# Substitutions in a nanobody against a CarD-like domain

An isoleucine on one of the target's helices stood out at this site, with nanobody side chains from both the framework and CDR3 gathered around it. The target was a CarD-like/TRCF RNAP-interacting domain-containing protein from unclassified Chloroflexota, possibly just one domain of it.

Target: MTNKITIDLGDIYLVPNEKYDETHYHVVIVKSKDNWFLLVPLNSMEKLDHRLQDPACVLNPGEIPGLLKRKTQVTYKKSMLIKCNELLALIKSKDAKLITSTNGTTLEKIQQSITKSRKVPVEILDFYINNKMFA

Starting nanobody: QVQLQESGGGLVQAGGSLRLSCAASGSISSDDVMGWYRQAPGKQREFVAISQPGGPRYAGSVKGRFTISRDNAKNTVYLQMNSLEPEDTAVYYCNVVQGLAVYWGQGTQVTVSA

Folding the sequences together gives this model.
């Protein structure tokens, strides 16, 4: 069989975000018809800058078994849009790494909570809404 | 299932005003997000305004001119459009986001003449 890399909704990548010069776990939550992904980062809530606090989606350790050690938020403010080919290139160069995948319940929570965030960028919210009906 | 009915579109001169309405039928919670989008010919559908708990949000191109409001008792969202410009000409769609589902209306035409 060929070594085909597939990127699925619910996959969790350790991936750099150059805009913020940070590397965090990101959950893949949307794939568009023109092959873009929406990735949302996870941050431990311990010692998180208050300006980044976002109560829309808070995860407890058991909601991603083996990954989350502490109460964790989805930081929708720092969401990223990335083309499929760009993410594949990062995976092939080992700058991004698949760590695990969410179960369906946790993925659904993350997906539907984005509209409750007061901090999600408008362009991210627009991408989510316009592309969710086709997933 | 949620069904959406837009109304209030039409032809207006530049500088004029219109008020769009979108009535939703079916089971809708006050926590369900409602919003307005628009699509000009040959362009992708773009965000205009969203009504969510905690207050409204607007696209930069309409901020200060458009106002979204919501009457939860009637399951209706409104878009007050002031200082209209020809570039606002589009089909305006409302939506409701309910969990993982997004429901769209059929749209109402707004045409702003010079």
């Amino acid at each position: 069989m060929t070594n085909k890399i597939t990127i699925d909704l619910g996959d969790i990548y350790l991936v750099p975000n150059e805009k913020y010069d940070e590397t965090h776990y990101h959950v893949v939550i949307v794939k568009s018809k023109d092959n873009w992904f929406l990735l949302v980062p996870l941050n431990s809530m311990e010692k998180l800058d208050h300006r980044l606090q976002d109560p829309a989606c808070v995860l407890n350790p058991g909601e991603i078994p083996g990954l989350l050690k502490r109460k964790t938020q989805v930081t929708y403010k720092k969401s990223m849009l990335i083309k499929c080919n760009e993410l594949l290139a990062l995976i092939k160069s080992k700058d991004a790494k698949l760590i695990t995948s969410t179960n369906g319940t946790t993925l659904e929570k993350i997906q539907q909570s984005i509209t409750k965030s007061r901090k999600v960028p408008v362009e991210i919210l627009d991408f989510y809404i316009n592309n969710k009906m086709f997933a | 299932q949620v069904q959406l009915q837009e109304s209030g579109g039409g032809l207006v001169q530049a500088g004029g005003s219109l008020r769009l309405s979108c009535a939703a039928s079916g089971s809708i919670s006050s926590d369900d997000v409602m919003g307005w989008y628009r699509q000009a010919p040959g362009k992708q559908r773009e965000f205009v305004a969203i009504s969510q708990p905690g207050g409204p949000r607007y696209a930069g191109s309409v901020k200060g001119r458009f106002t979204i409001s919501r009457d939860n008792a009637k399951n209706t969202v409104y878009l007050q459009m002031n200082s209209l410009e020809p570039e606002d000409t589009a089909v305006y769609y409302c939506n409701v986001v309910q969990g993982l589902a997004v429901y769209w209306g059929q749209g109402t035409q707004v045409t702003v003449s010079a």

All structures and effects on binding described here came from computation, not experiment. Numbering is sequential along each chain, not an antibody scheme.

That isoleucine, target I129, was met by binder Y37, V97 and W104. Nearby, binder F47 lay against target V122 and D126, and CDR2 reached the target's loop around S117. Each design was built on and compared with the current lead, initially the starting nanobody.

## G54→D + L100→P

Binder G54 in CDR2 grazed target R118, while L100 in CDR3 packed against target E108, Q111 and Q112. The calculation strongly disfavored the pair, and no reliable pose emerged. Proline may have distorted CDR3, or the loop at 54 may have needed glycine's flexibility.

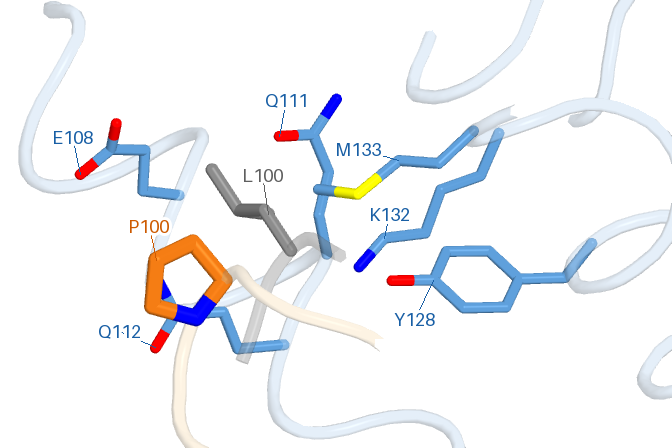
L100→P near target E108, Q111 and Q112, with the old side chain gray, the new one orange and target residues blue. These views use one predicted model apiece and draw its polar contacts as dashes; the discussion ignores those that don't recur across predictions.

## V97→L

Binder V97 in CDR3 rested on target I129. Leucine was disfavored by the calculation. The complex could not be modelled confidently, but a longer side chain plausibly crowded this spot.

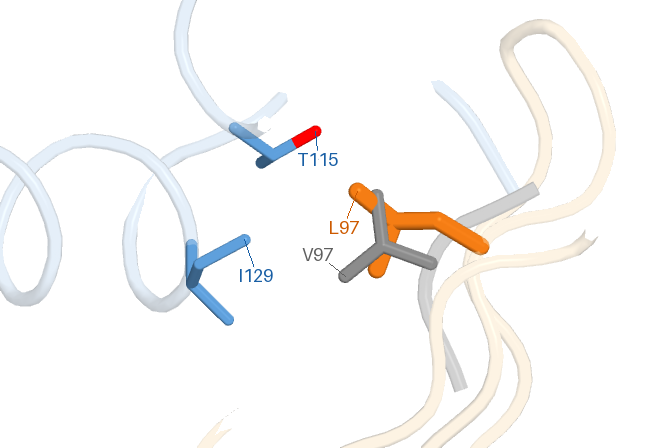
V97→L beside target T115 and I129.

## R57→K + L100→N

Binder R57 in CDR2 packed against target V120 and hydrogen-bonded to its backbone, and L100 lay on the target's E108 helix. This design was heavily disfavored, with no trustworthy pose. Lysine lacks arginine's broad hydrogen-bonding group and asparagine lacks leucine's nonpolar surface, so either could have been responsible.

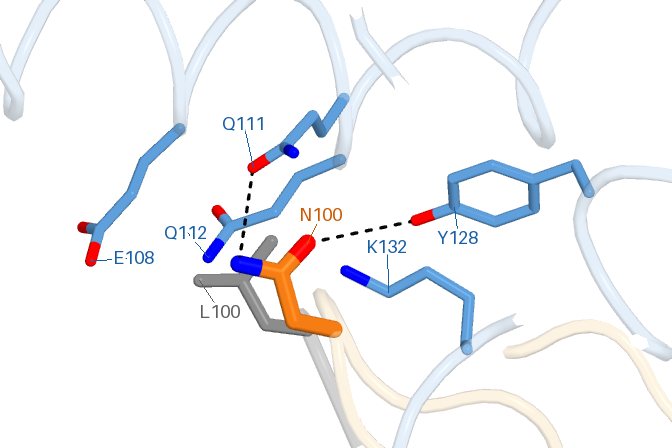
L100→N near target E108, Q111 and Q112.

## L100→F

Here only binder L100, the partner of target E108, Q111 and Q112, changed. The calculation disfavored phenylalanine and left its placement uncertain. Since both residues are hydrophobic, size or shape was the likelier problem.

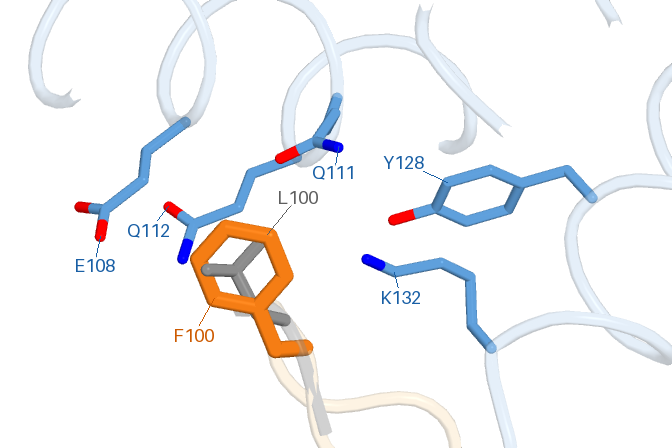
L100→F with target E108, Q111, Q112, Y128 and K132.

## P53→A

Binder P53 in CDR2 only brushed target R118. Alanine was favored by the calculation, making this the current lead. It touched R118 just as lightly, but framework Y37 gained a hydrogen bond to target D126. Removing the rigid proline may have let the nanobody settle differently.

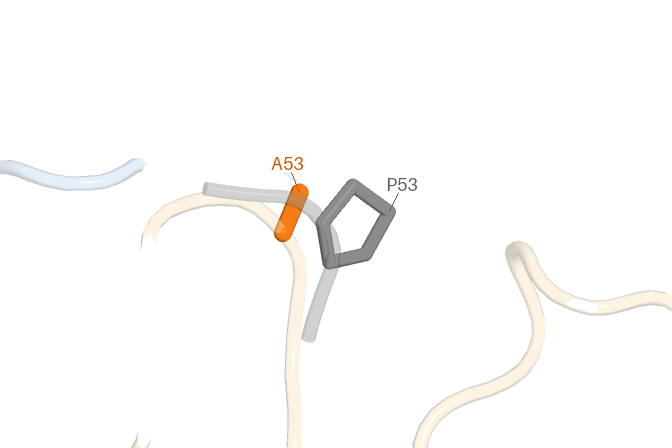
P53→A, with no target residue close enough to be drawn.

## I28→T + G55→L

Binder I28 in CDR1 had no consistent target contact, and G55 in CDR2 skimmed target R118. The calculation favored the pair, and both were kept. T28 stayed off the interface, whereas L55 packed against R118. Arginine's hydrocarbon stem suits a nonpolar neighbor, which suggests a reason, although neither substitution was tested alone.

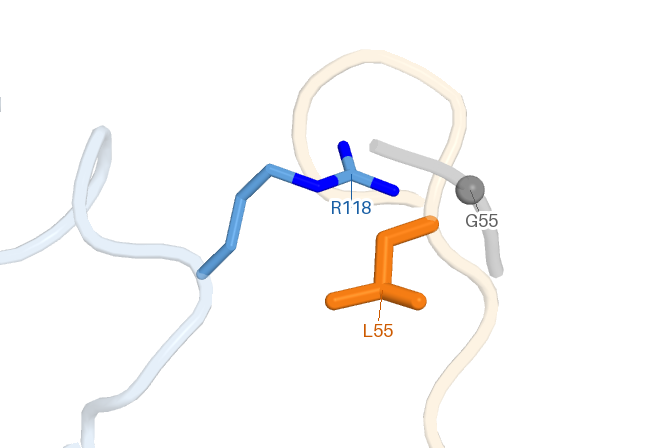
G55→L beside target R118.

## L55→I + L100→Y

Binder L55 covered target R118, and L100 sat against target E108, Q111 and Q112. Together the substitutions were disfavored. I55 still packed on R118, and binder R57 gained a hydrogen bond to that residue's backbone. Y100, however, lay against Q112 and K132, leaving E108 and Q111. That shift may have cost more than the new bond returned.

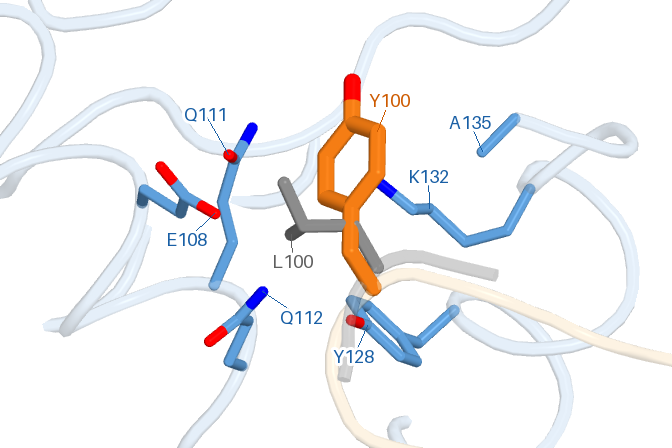
L100→Y among target E108, Q111, Q112, Y128 and K132.

## V102→Q

Binder V102 in CDR3 leaned on target K132. Glutamine was strongly disfavored by the calculation. It hydrogen-bonded to the backbone of target I129 and packed on I129 and M133, while binder W104 lost its I129 contact. The longer, polar side chain probably disturbed the packing there.

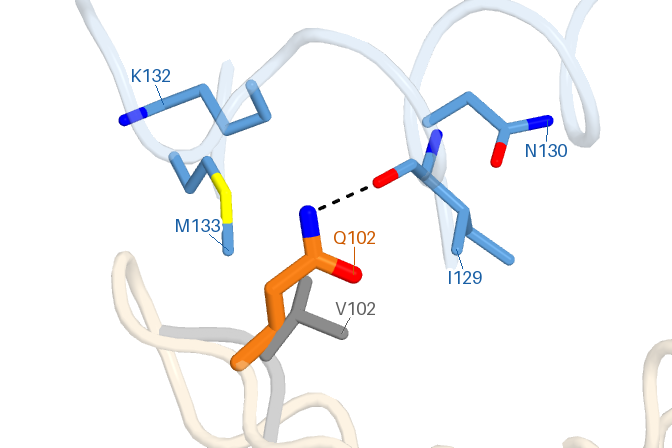
V102→Q near target I129, K132 and M133.

## R57→F

In the current lead, binder R57 hydrogen-bonded to the backbone of target V120 and packed on V122. The calculation disfavored the swap. Phenylalanine kept the V122 contact but had no side-chain donor for V120, the likely cause.

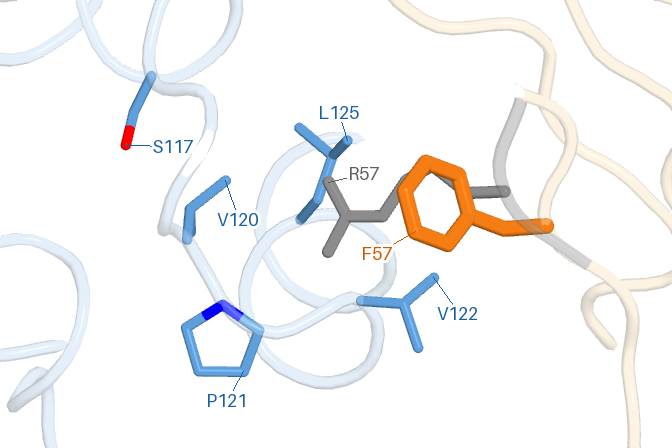
R57→F beside target V120, P121 and V122.

## I50→F + V102→T

Binder I50 in CDR2 touched target L125, and V102 touched target K132. The calculation was essentially indifferent, so neither substitution was kept. F50 reached both L125 and I129, and T102 hydrogen-bonded to K132. Meanwhile, binder F47 came off target D126 and W104 came off I129, so gains and losses may have cancelled.

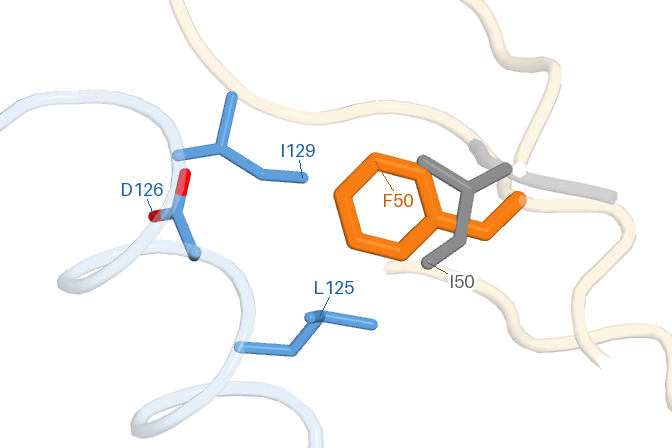
I50→F with target L125, D126 and I129.

## V33→L + P56→L

Binder V33 in CDR1 packed on target T115, and P56 in CDR2 had no lasting contact. This design was favored and became the current lead. L33 kept T115 and extended to target L125 and I129, though binder F47 lost D126. L56 remained clear of the target. Fuller coverage of the hydrophobic patch was a plausible explanation, but an indirect effect of removing the proline could not be excluded.

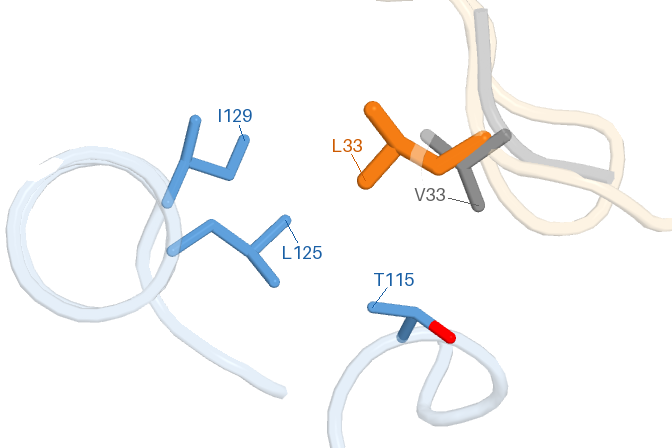
V33→L with target T115, L125 and I129.

## L100→F on the updated lead

Binder L100 now packed on target K132 as well as E108, Q111 and Q112, and its backbone hydrogen-bonded to K132. Phenylalanine was disfavored by the calculation. The ring retained the helix contacts and reached target F134, but both K132 interactions disappeared, as did binder Y37's packing on I129. The extra bulk seemed to shift the surrounding interface.

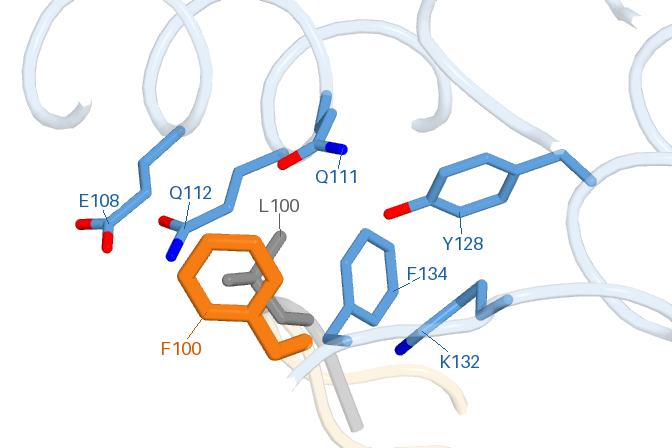
L100→F near target E108, Q111, Q112, K132 and F134.

## L55→E + A101→D

Binder L55 packed on target R118, and A101 in CDR3 made only glancing contact with target K132. The calculation sharply disfavored these acidic replacements. E55 did form a salt bridge with R118, but D101 hardly engaged K132, and binder Q52 lost its packing on target L125. An exposed salt bridge may not have repaid the loss of nonpolar contact and the cost of shedding water.

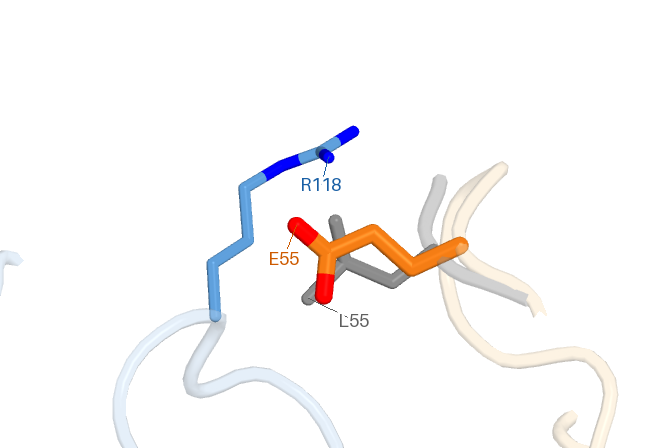
L55→E beside target R118.

## L55→I + G99→E

Binder L55 lay on target R118, while G99 in CDR3 lightly touched target Q112, Y128 and K132. The pair was strongly disfavored and gave no dependable pose. Isoleucine had maintained the R118 contact earlier, so suspicion fell on fitting glutamate into glycine's space, though that was not tested separately.

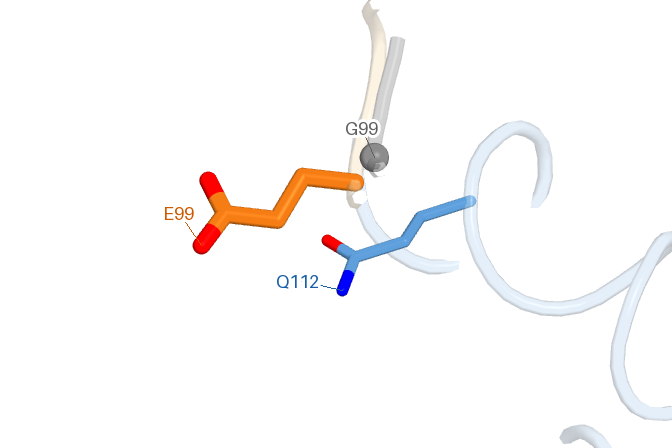
G99→E near target Q112.

## Q52→N + A101→N

Binder Q52 in CDR2 hydrogen-bonded to the backbones of target T115 and S117 and packed on T115 and L125. Binder A101 grazed target K132. The calculation favored this design, and both substitutions carried forward. N52 preserved the hydrogen bonds without the packing, and N101 remained peripheral. Binder A53 now packed on target R118, while V102 left K132. The shorter amide may have drawn CDR2 closer, though N101 could also have contributed.

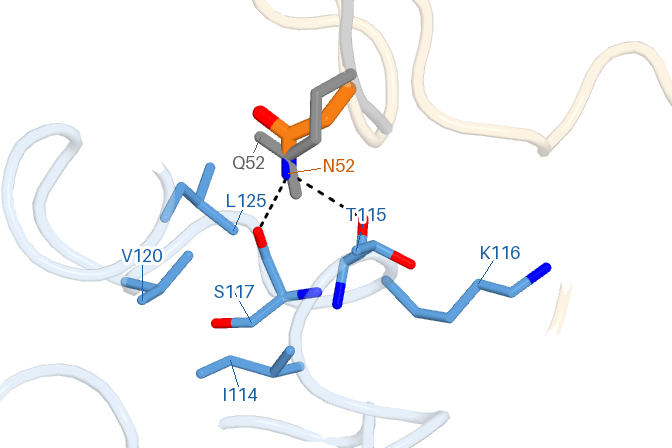
Q52→N with target T115, S117 and L125.

## N52→Q + A53→D

Binder N52 bonded to the backbones of target T115 and S117. Binder A53 packed on target K116 and R118, with a backbone hydrogen bond to R118. The combination was disfavored by the calculation. Those hydrogen bonds survived, but D53 lost alanine's packing and binder L33 lost target I129. Binder G99 gained a backbone hydrogen bond to target Y128, and V102 returned to K132, apparently without making up for a looser CDR2 fit.

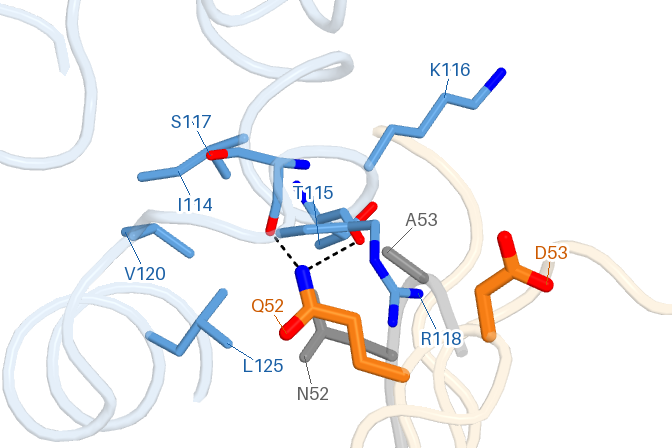
N52→Q + A53→D near target T115, K116, S117 and R118.

## What this target wants from a binder

The best design overall carried I28→T + V33→L + Q52→N + P53→A + G55→L + P56→L + A101→N. It was strongly favored over the start, with a confidently predicted interface.

Final nanobody: QVQLQESGGGLVQAGGSLRLSCAASGSTSSDDLMGWYRQAPGKQREFVAISNAGLLRYAGSVKGRFTISRDNAKNTVYLQMNSLEPEDTAVYYCNVVQGLNVYWGQGTQVTVSA

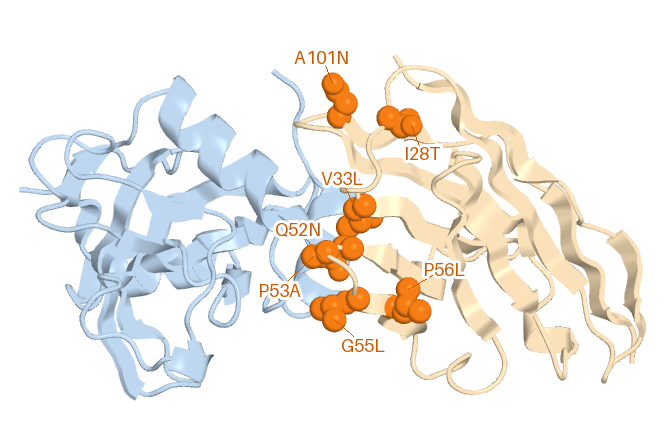
The whole final complex, with the target pale blue, the binder pale orange and side chains that differ from the start as orange spheres.

The predictions favored closely fitted nonpolar coverage of target V122, L125 and I129, supplied by binder L33, F47, I50, V97, V102 and W104, with Y37 also hydrogen-bonding to target D126. Against the target's E108 helix, no design that replaced binder L100 was favored.

Along the target's loop, they favored side chains that bond to backbone: an amide at binder 52 for T115 and S117, and arginine at 57 for V120. Beside target R118, the best design used a small alanine at 53 and a nonpolar leucine at 55.

The predictions argued against extra bulk at binder 97 and 100, glutamine at 102 and phenylalanine at 57. Every design that added an acidic residue near target R118 or K132 was also disfavored, although each carried a second substitution, so nearby positive charge was not enough reason to add one.